Substitutions in a minibinder against an EthD domain protein

A lone tryptophan lay at one edge of the site, on a strand beside a patch of phenylalanine, valine and methionine side chains. Neighbouring helices added both nonpolar and charged residues. The target was an EthD domain-containing protein from leotiomyceta, possibly one domain of it, and the binder had 66 residues. All structures and binding effects here came from prediction, and none was measured.

Target sequence: MGKSQGLFSVTISAKRKPGMDEDAYHKYISETHAGHLKHLLVEKKIVDYTMDIENLFPNLPSINRSPYDAFVTIVFRNIEDYVSVKNDPHYMSVVNPDHGNFADGPSTMMSFGWFEKHVADGKLVEG

Starting binder sequence: SESLKEIVEYIIVEIAFELDFIDEDDDGAAERRKKLRELLEKAVSLLRSGKITESDVVEIAEELQQ

The two are predicted to dock like this:
């Protein structure tokens, strides 16, 4: 593995479910959905959980913009930590079903790969 | 091999992704969920064994694409 920092990431490229208001979607994922999940992620030793929310200019014509409404990234050191989140009873009974409240499942895309930090908290990450 | 390990890791993430977004309105959703959970367990066990063959990977990948 050509992985200088020992980190994996999974990024979900997401669209809101048909008919959902954009501001409602962004509020929901940021507050409700993240609220259901974030403490479990800490418990399972997940390194980072971030959302890139494409909502600053929701009604402007796209020129070079992504077609997605959000990008959600989970960073972890060990694949088994990630699996332990997905196998947790709270995830299966609360977090997973919550996707139906905001997500357009068919248009959702996933990326999996290495995660590297080069600048963190305004400082160079030294090798 | 390290490349087979990385493929199994990718398969695990793909299974987890599909489990998140099963359309519960589809006929056979419950059966697909059960199949995916079985495949997830198989893939994790394979990774833990440290003895990953190309045949093992092909089998899981083919079952996933059913």
């Amino acid at each position: 593995m050509g992985k200088s920092q020992g980190l994996f990431s999974v990024t979900i490229s997401a669209k809101r479910k048909p008919g959902m208001d954009e501001d409602a979607y962004h509020k929901y994922i940021s507050e409700t959905h993240a609220g259901h999940l974030k403490h479990l992620l800490v418990e399972k030793k997940i390194v980072d959980y971030t959302m890139d929310i494409e909502n600053l200019f929701p009604n402007l014509p796209s020129i070079n913009r992504s077609p997605y409404d959000a990008f959600v990234t989970i960073v972890f050191r060990n694949i088994e930590d990630y699996v332990s989140v997905k196998n947790d009873p709270h995830y299966m009974s609360v977090v997973n079903p919550d996707h139906g409240n905001f997500a357009d499942g068919p248009s959702t895309m996933m990326s999996f790969g290495w995660f590297e930090k080069h600048v963190a908290d305004g400082k160079l990450v030294e090798g | 091999s390290e490349s087979l390990k990385e493929i199994v890791e990718y398969i695990i993430v793909e299974i987890a992704f599909e489990l998140d977004f099963i359309d519960e309105d589809d006929d056979g959703a419950a059966e697909r969920r059960k199949k995916l959970r079985e495949l997830l367990e198989k893939a994790v066990s394979l990774l833990r064994s440290g003895k990953i063959t190309e045949s093992d990977v092909v089998e899981i990948a083919e079952e996933l694409q059913q």

The binder's first helix ran across the site, from the target's W114 and F112 to its K86 and H99. The second helix met the target's E80, V83 and N87. Each variant was built on the current lead, at first the starting design, and all substitutions refer to the binder.

Due to E2->I/V13->L, the predicted interaction was severely undermined. Binder E2 had hydrogen-bonded to the backbone of target M1, whereas isoleucine found no steady partner. Binder L13 kept the valine's contacts with target V10, M110 and F112 and added I79 and Y82, but binder E9 and Y10 came off F112. The longer leucine may have displaced its neighbours, though either substitution could have been responsible.

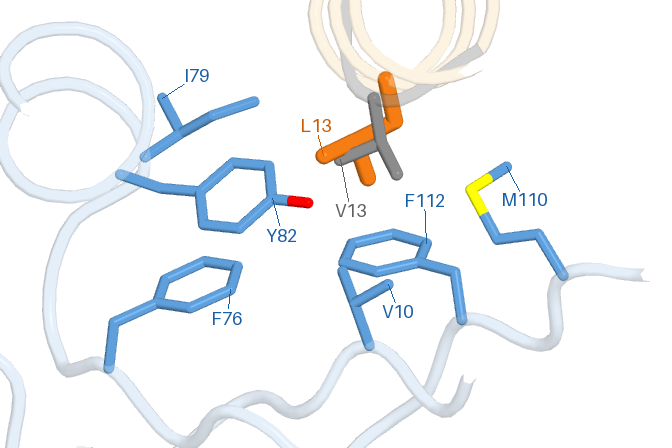
V13->L among target V10, I79, Y82, M110 and F112, with the old side chain gray, the new one orange and target residues blue. Each close-up shows one of several predicted models, with close polar atoms joined by dashes; the text counts only contacts that most of the models share.

The Y10->N/F21->Y variant was predicted to bind about as tightly as the current lead. Asparagine gave up target M110 but still touched F112, and tyrosine lay against target H99 and T108 as phenylalanine had. Apparently position 10 did not need a ring, and position 21 had room for a hydroxyl.

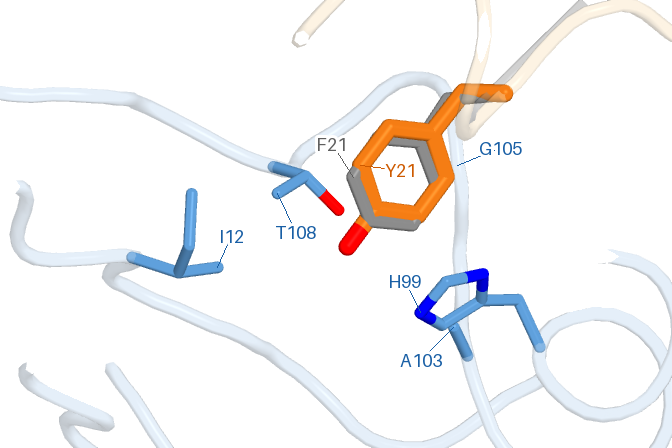
F21->Y near target H99, A103, G105 and T108.

With I12->M/D20->A, predicted binding deteriorated sharply, and the binder could not be placed with confidence. Binder I12 had rested on target I79. Binder D20 had formed a salt bridge with target K86 and a hydrogen bond with Y91, while lying against H99. Alanine can make neither polar bond, a plausible cause, although the methionine may have contributed.

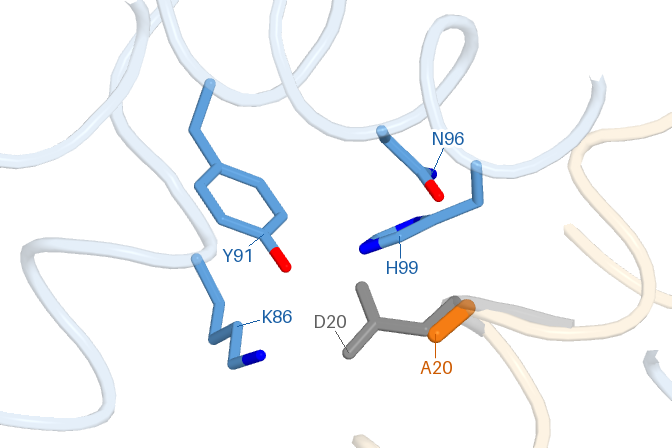
D20->A laid onto the earlier design's pose, with target K86, Y91, N96 and H99.

A16->S/D20->N greatly weakened the modelled interaction, again leaving the binder's position uncertain. Asparagine keeps roughly the shape of aspartate but lacks the charge to pair with target K86. Serine also put a hydroxyl where binder A16 had touched that lysine, so the loss could not be assigned to charge alone.

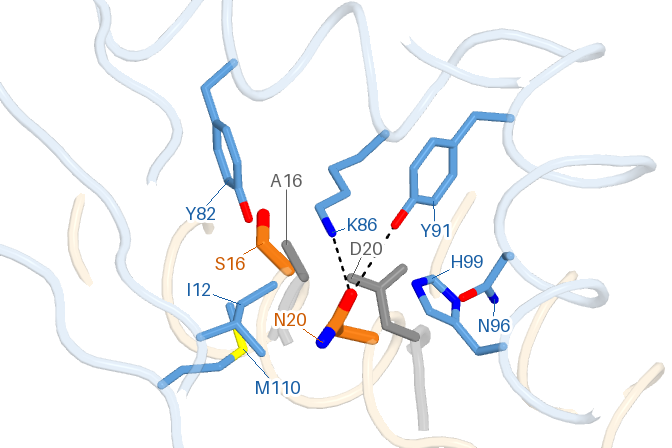
D20->N and A16->S near target Y82, K86, Y91 and H99.

The Y10->T/I12->S variant was expected to bind far less tightly than the current lead. Threonine retained only target F112, and serine scarcely reached target I79. Further along, binder L19 lost its backbone hydrogen bond to target N96, and binder F21 left H99. Since position 10 had tolerated asparagine, the loss of nonpolar cover over I79 was the likelier cause.

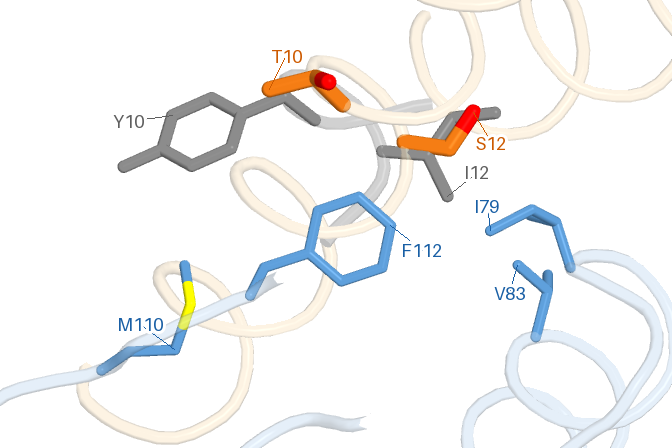
Y10->T and I12->S with target I79, V83, M110 and F112.

For E2->A/D20->G, predicted binding fell steeply, and no reliable arrangement of the complex emerged. The pair removed the side chains that had bonded to target M1, K86 and Y91. Glycine also tends to destabilize a helix, which may have compounded the loss.

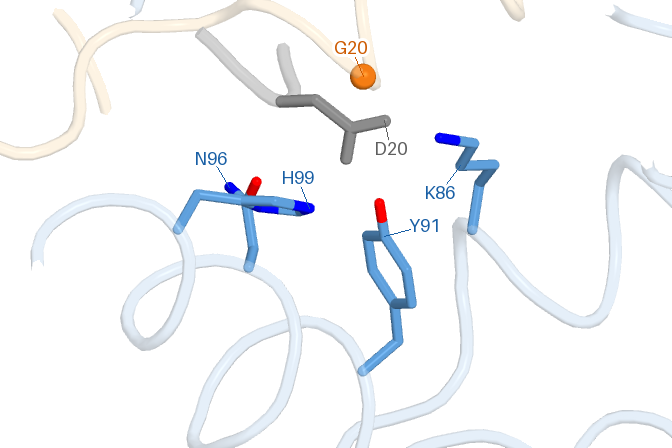
D20->G beside target K86, Y91, N96 and H99.

Due to E9->I/L47->Y, the predicted interaction was reinforced. Binder E9 had lain against target F112, and isoleucine extended that contact to F8 and I79. On the second helix, binder L47 had only grazed target I79, whereas tyrosine packed against both I79 and E80. Binder Y10 lost target M110. Replacing a charge in a hydrophobic patch and covering more of I79 probably helped, though neither substitution was tested alone. Both were carried forward in the new lead.

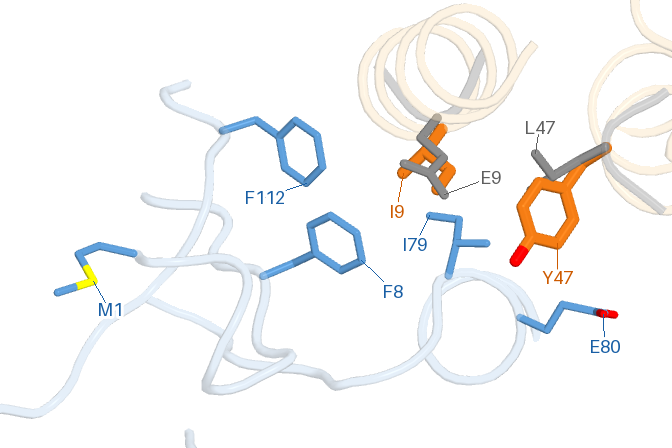
E9->I and L47->Y with target F8, I79, E80 and F112.

The V13->Y/E14->K variant was predicted to bind much more weakly than the current lead, and its placement was unresolved. A tyrosine was probably too large for the space that valine filled among target V10, M110 and F112. Binder E14 had only brushed target M110, but its charge reversal could not be ruled out as a cause.

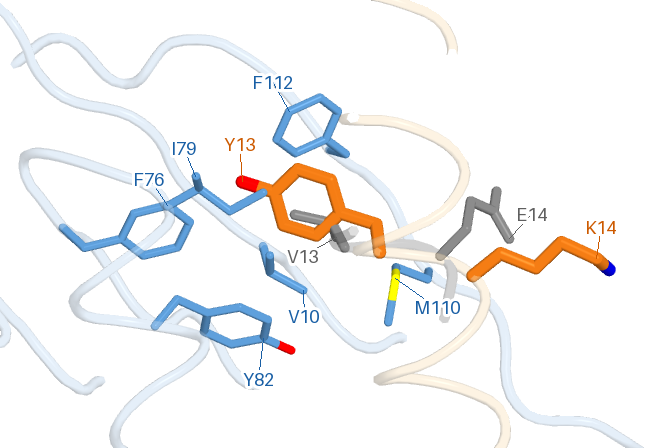
V13->Y and E14->K near target V10, Y82, M110 and F112.

With E6->L/A16->L, predicted binding improved over the current lead. In that design, binder E6 had touched target W114 and formed a salt bridge with K3. Leucine gave up the bridge and packed against both F8 and W114. Binder L16 kept the alanine's contact with target K86 and also reached Y82 and V83. Both leucines plausibly buried more nonpolar surface, and they joined I9 and Y47 in the lead.

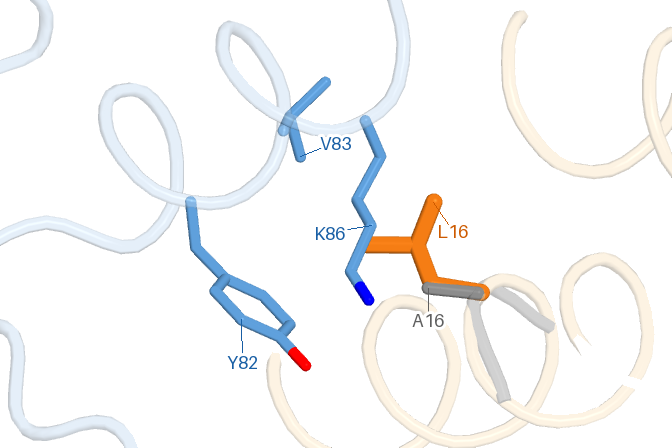
A16->L against target Y82, V83 and K86.

V13->I/D20->A badly undermined the modelled interaction. Isoleucine added target I79 and Y82 to the valine's contacts, while alanine lost K86, Y91 and H99 and barely reached N96. The missing aspartate was the likelier cause, given the earlier variants at position 20, but crowding at position 13 remained possible.

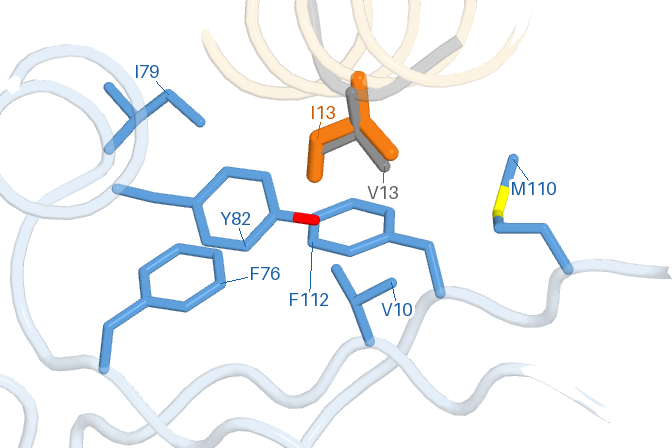
V13->I among target V10, I79, Y82, M110 and F112.

The R32->K/E38->K variant was expected to bind about as tightly as the current lead. Neither position held a steady target contact before or after, which probably explained why even a charge reversal mattered little. Binder R37 regained a hydrogen bond to target N87 that it had made in the starting design, without evident benefit.

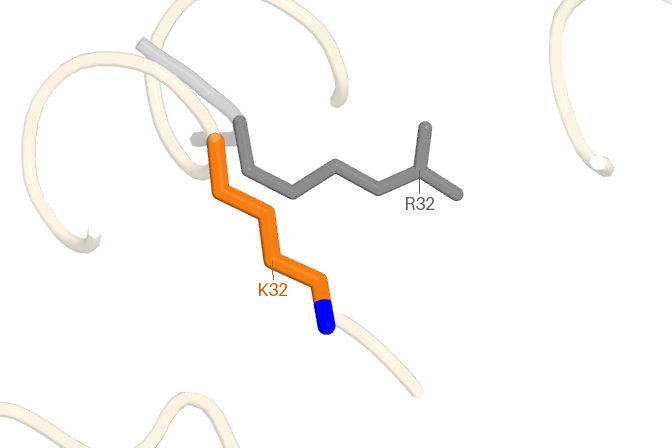
R32->K, with no target residue close enough to be drawn.

For R37->K/Y47->R, predicted binding deteriorated. Binder R37 had touched target M92, and lysine made no lasting contact. The new R47 kept target I79 and formed a salt bridge with E80, but binder R48 lost its own bridge and packing there. The salt bridge had thus only moved, while the tyrosine ring and the M92 contact were gone.

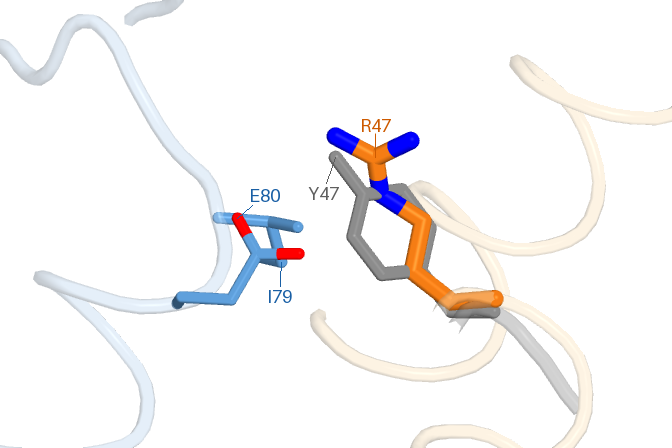
Y47->R beside target I79 and E80.

D25->S/E31->A left the predicted interaction essentially undisturbed. Binder position 25 sat in a loop and position 31 in the second helix, and neither engaged the target with either side chain. These two negative charges appeared dispensable.

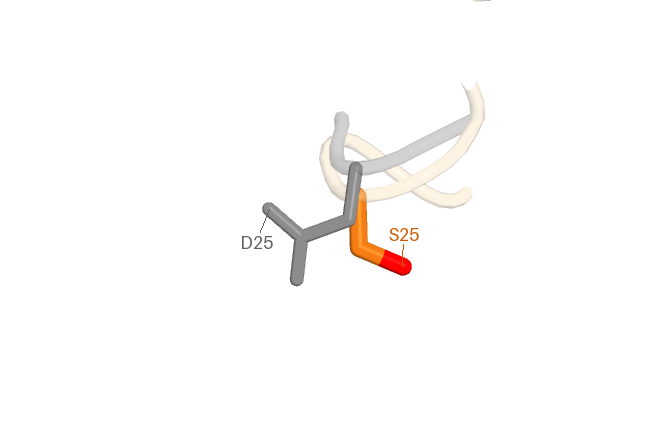
D25->S, with no target residue near enough to show.

The I9->F/L16->F variant was predicted to bind less tightly than the current lead. Both rings kept the earlier contacts, with binder F9 adding target F76 and binder F16 adding N87. Binder Y10 and F21 also picked up target M110 and A103, respectively. The contacts did not explain the decline, although rigid rings may have fitted less comfortably than the branched aliphatic side chains.

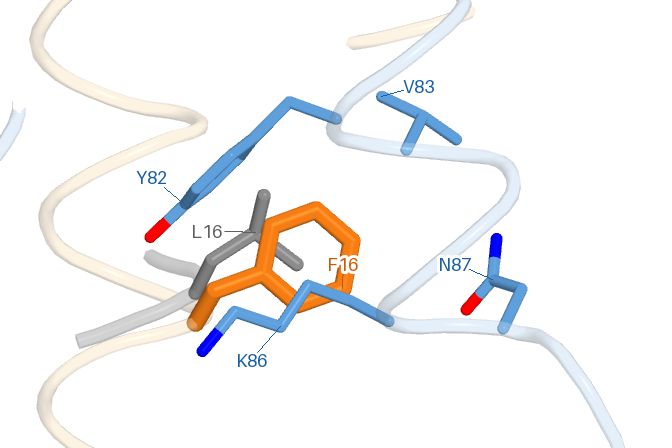
L16->F with target Y82, V83, K86 and N87.

With V13->T/L19->M, predicted binding held about steady. Threonine, close to valine in size and shape, kept target V10, M110 and F112 and added Y82. Methionine, like the leucine before it, only skimmed target N96. This suggested that size mattered more than strict hydrophobicity at position 13.

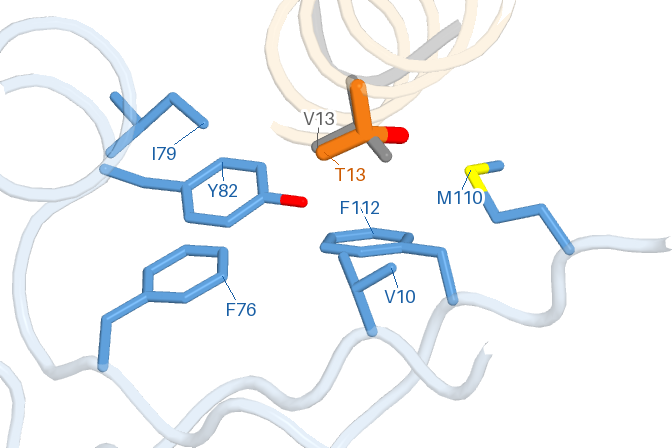
V13->T among target V10, Y82, M110 and F112.

Due to L40->Y/Y47->Q, the modelled interaction was weakened. Binder Y40 hydrogen-bonded to target N87, which leucine had hardly touched, and Q47 kept target I79 and hydrogen-bonded to E80. However, binder L16 and V44 both lost target V83, and binder R48 no longer packed against E80. The new polar bonds apparently did not repay the lost packing, whichever substitution disturbed it.

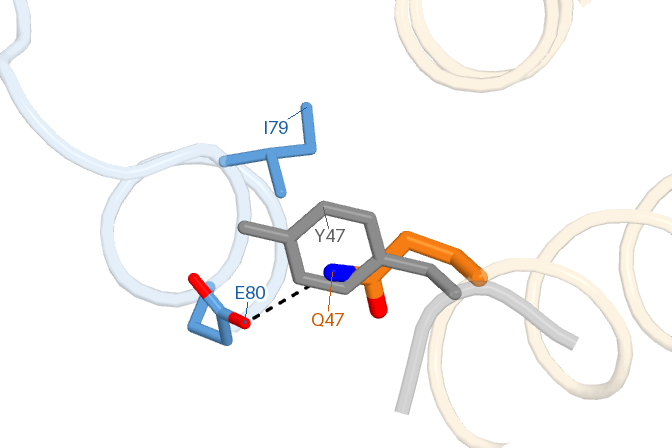
Y47->Q beside target I79 and E80.

The best design overall carried E6->L/E9->I/A16->L/L47->Y. It was predicted to bind far better than the starting design, with a confidently modelled interface.

Final binder sequence: SESLKLIVIYIIVEILFELDFIDEDDDGAAERRKKLRELLEKAVSLYRSGKITESDVVEIAEELQQ

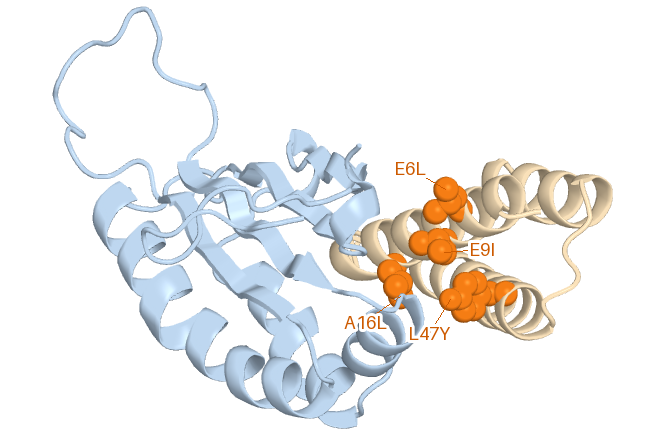
The final complex, with the target pale blue, the binder pale orange and the side chains that differ from the start as orange spheres.

The predictions favored a nonpolar face along the binder's first helix: leucine at 6 against target F8 and W114, isoleucine at 9 against F8, I79 and F112, isoleucine at 12 on I79, and leucine at 16 against Y82, V83 and K86. Position 13 suited a small branched residue, valine or threonine, against target V10, M110 and F112. Binder F17 lay on target I12 and T108 to M110 but was never varied, while either phenylalanine or tyrosine served at 21.

They also favored aspartate at binder position 20, paired with target K86 and Y91, since every variant that replaced it fared far worse. On the second helix, they preferred tyrosine at 47 over target I79 and E80, alongside binder V44 on V83 and R48 bridging to E80. Binder positions 25, 31, 32 and 38 tolerated the changes tried.

The substitutions to avoid, by these predictions, were larger side chains at 13, serine at 12, phenylalanines at 9 and 16 together, and arginine or glutamine at 47. Because all substitutions came in pairs, these single-position preferences remained inferences.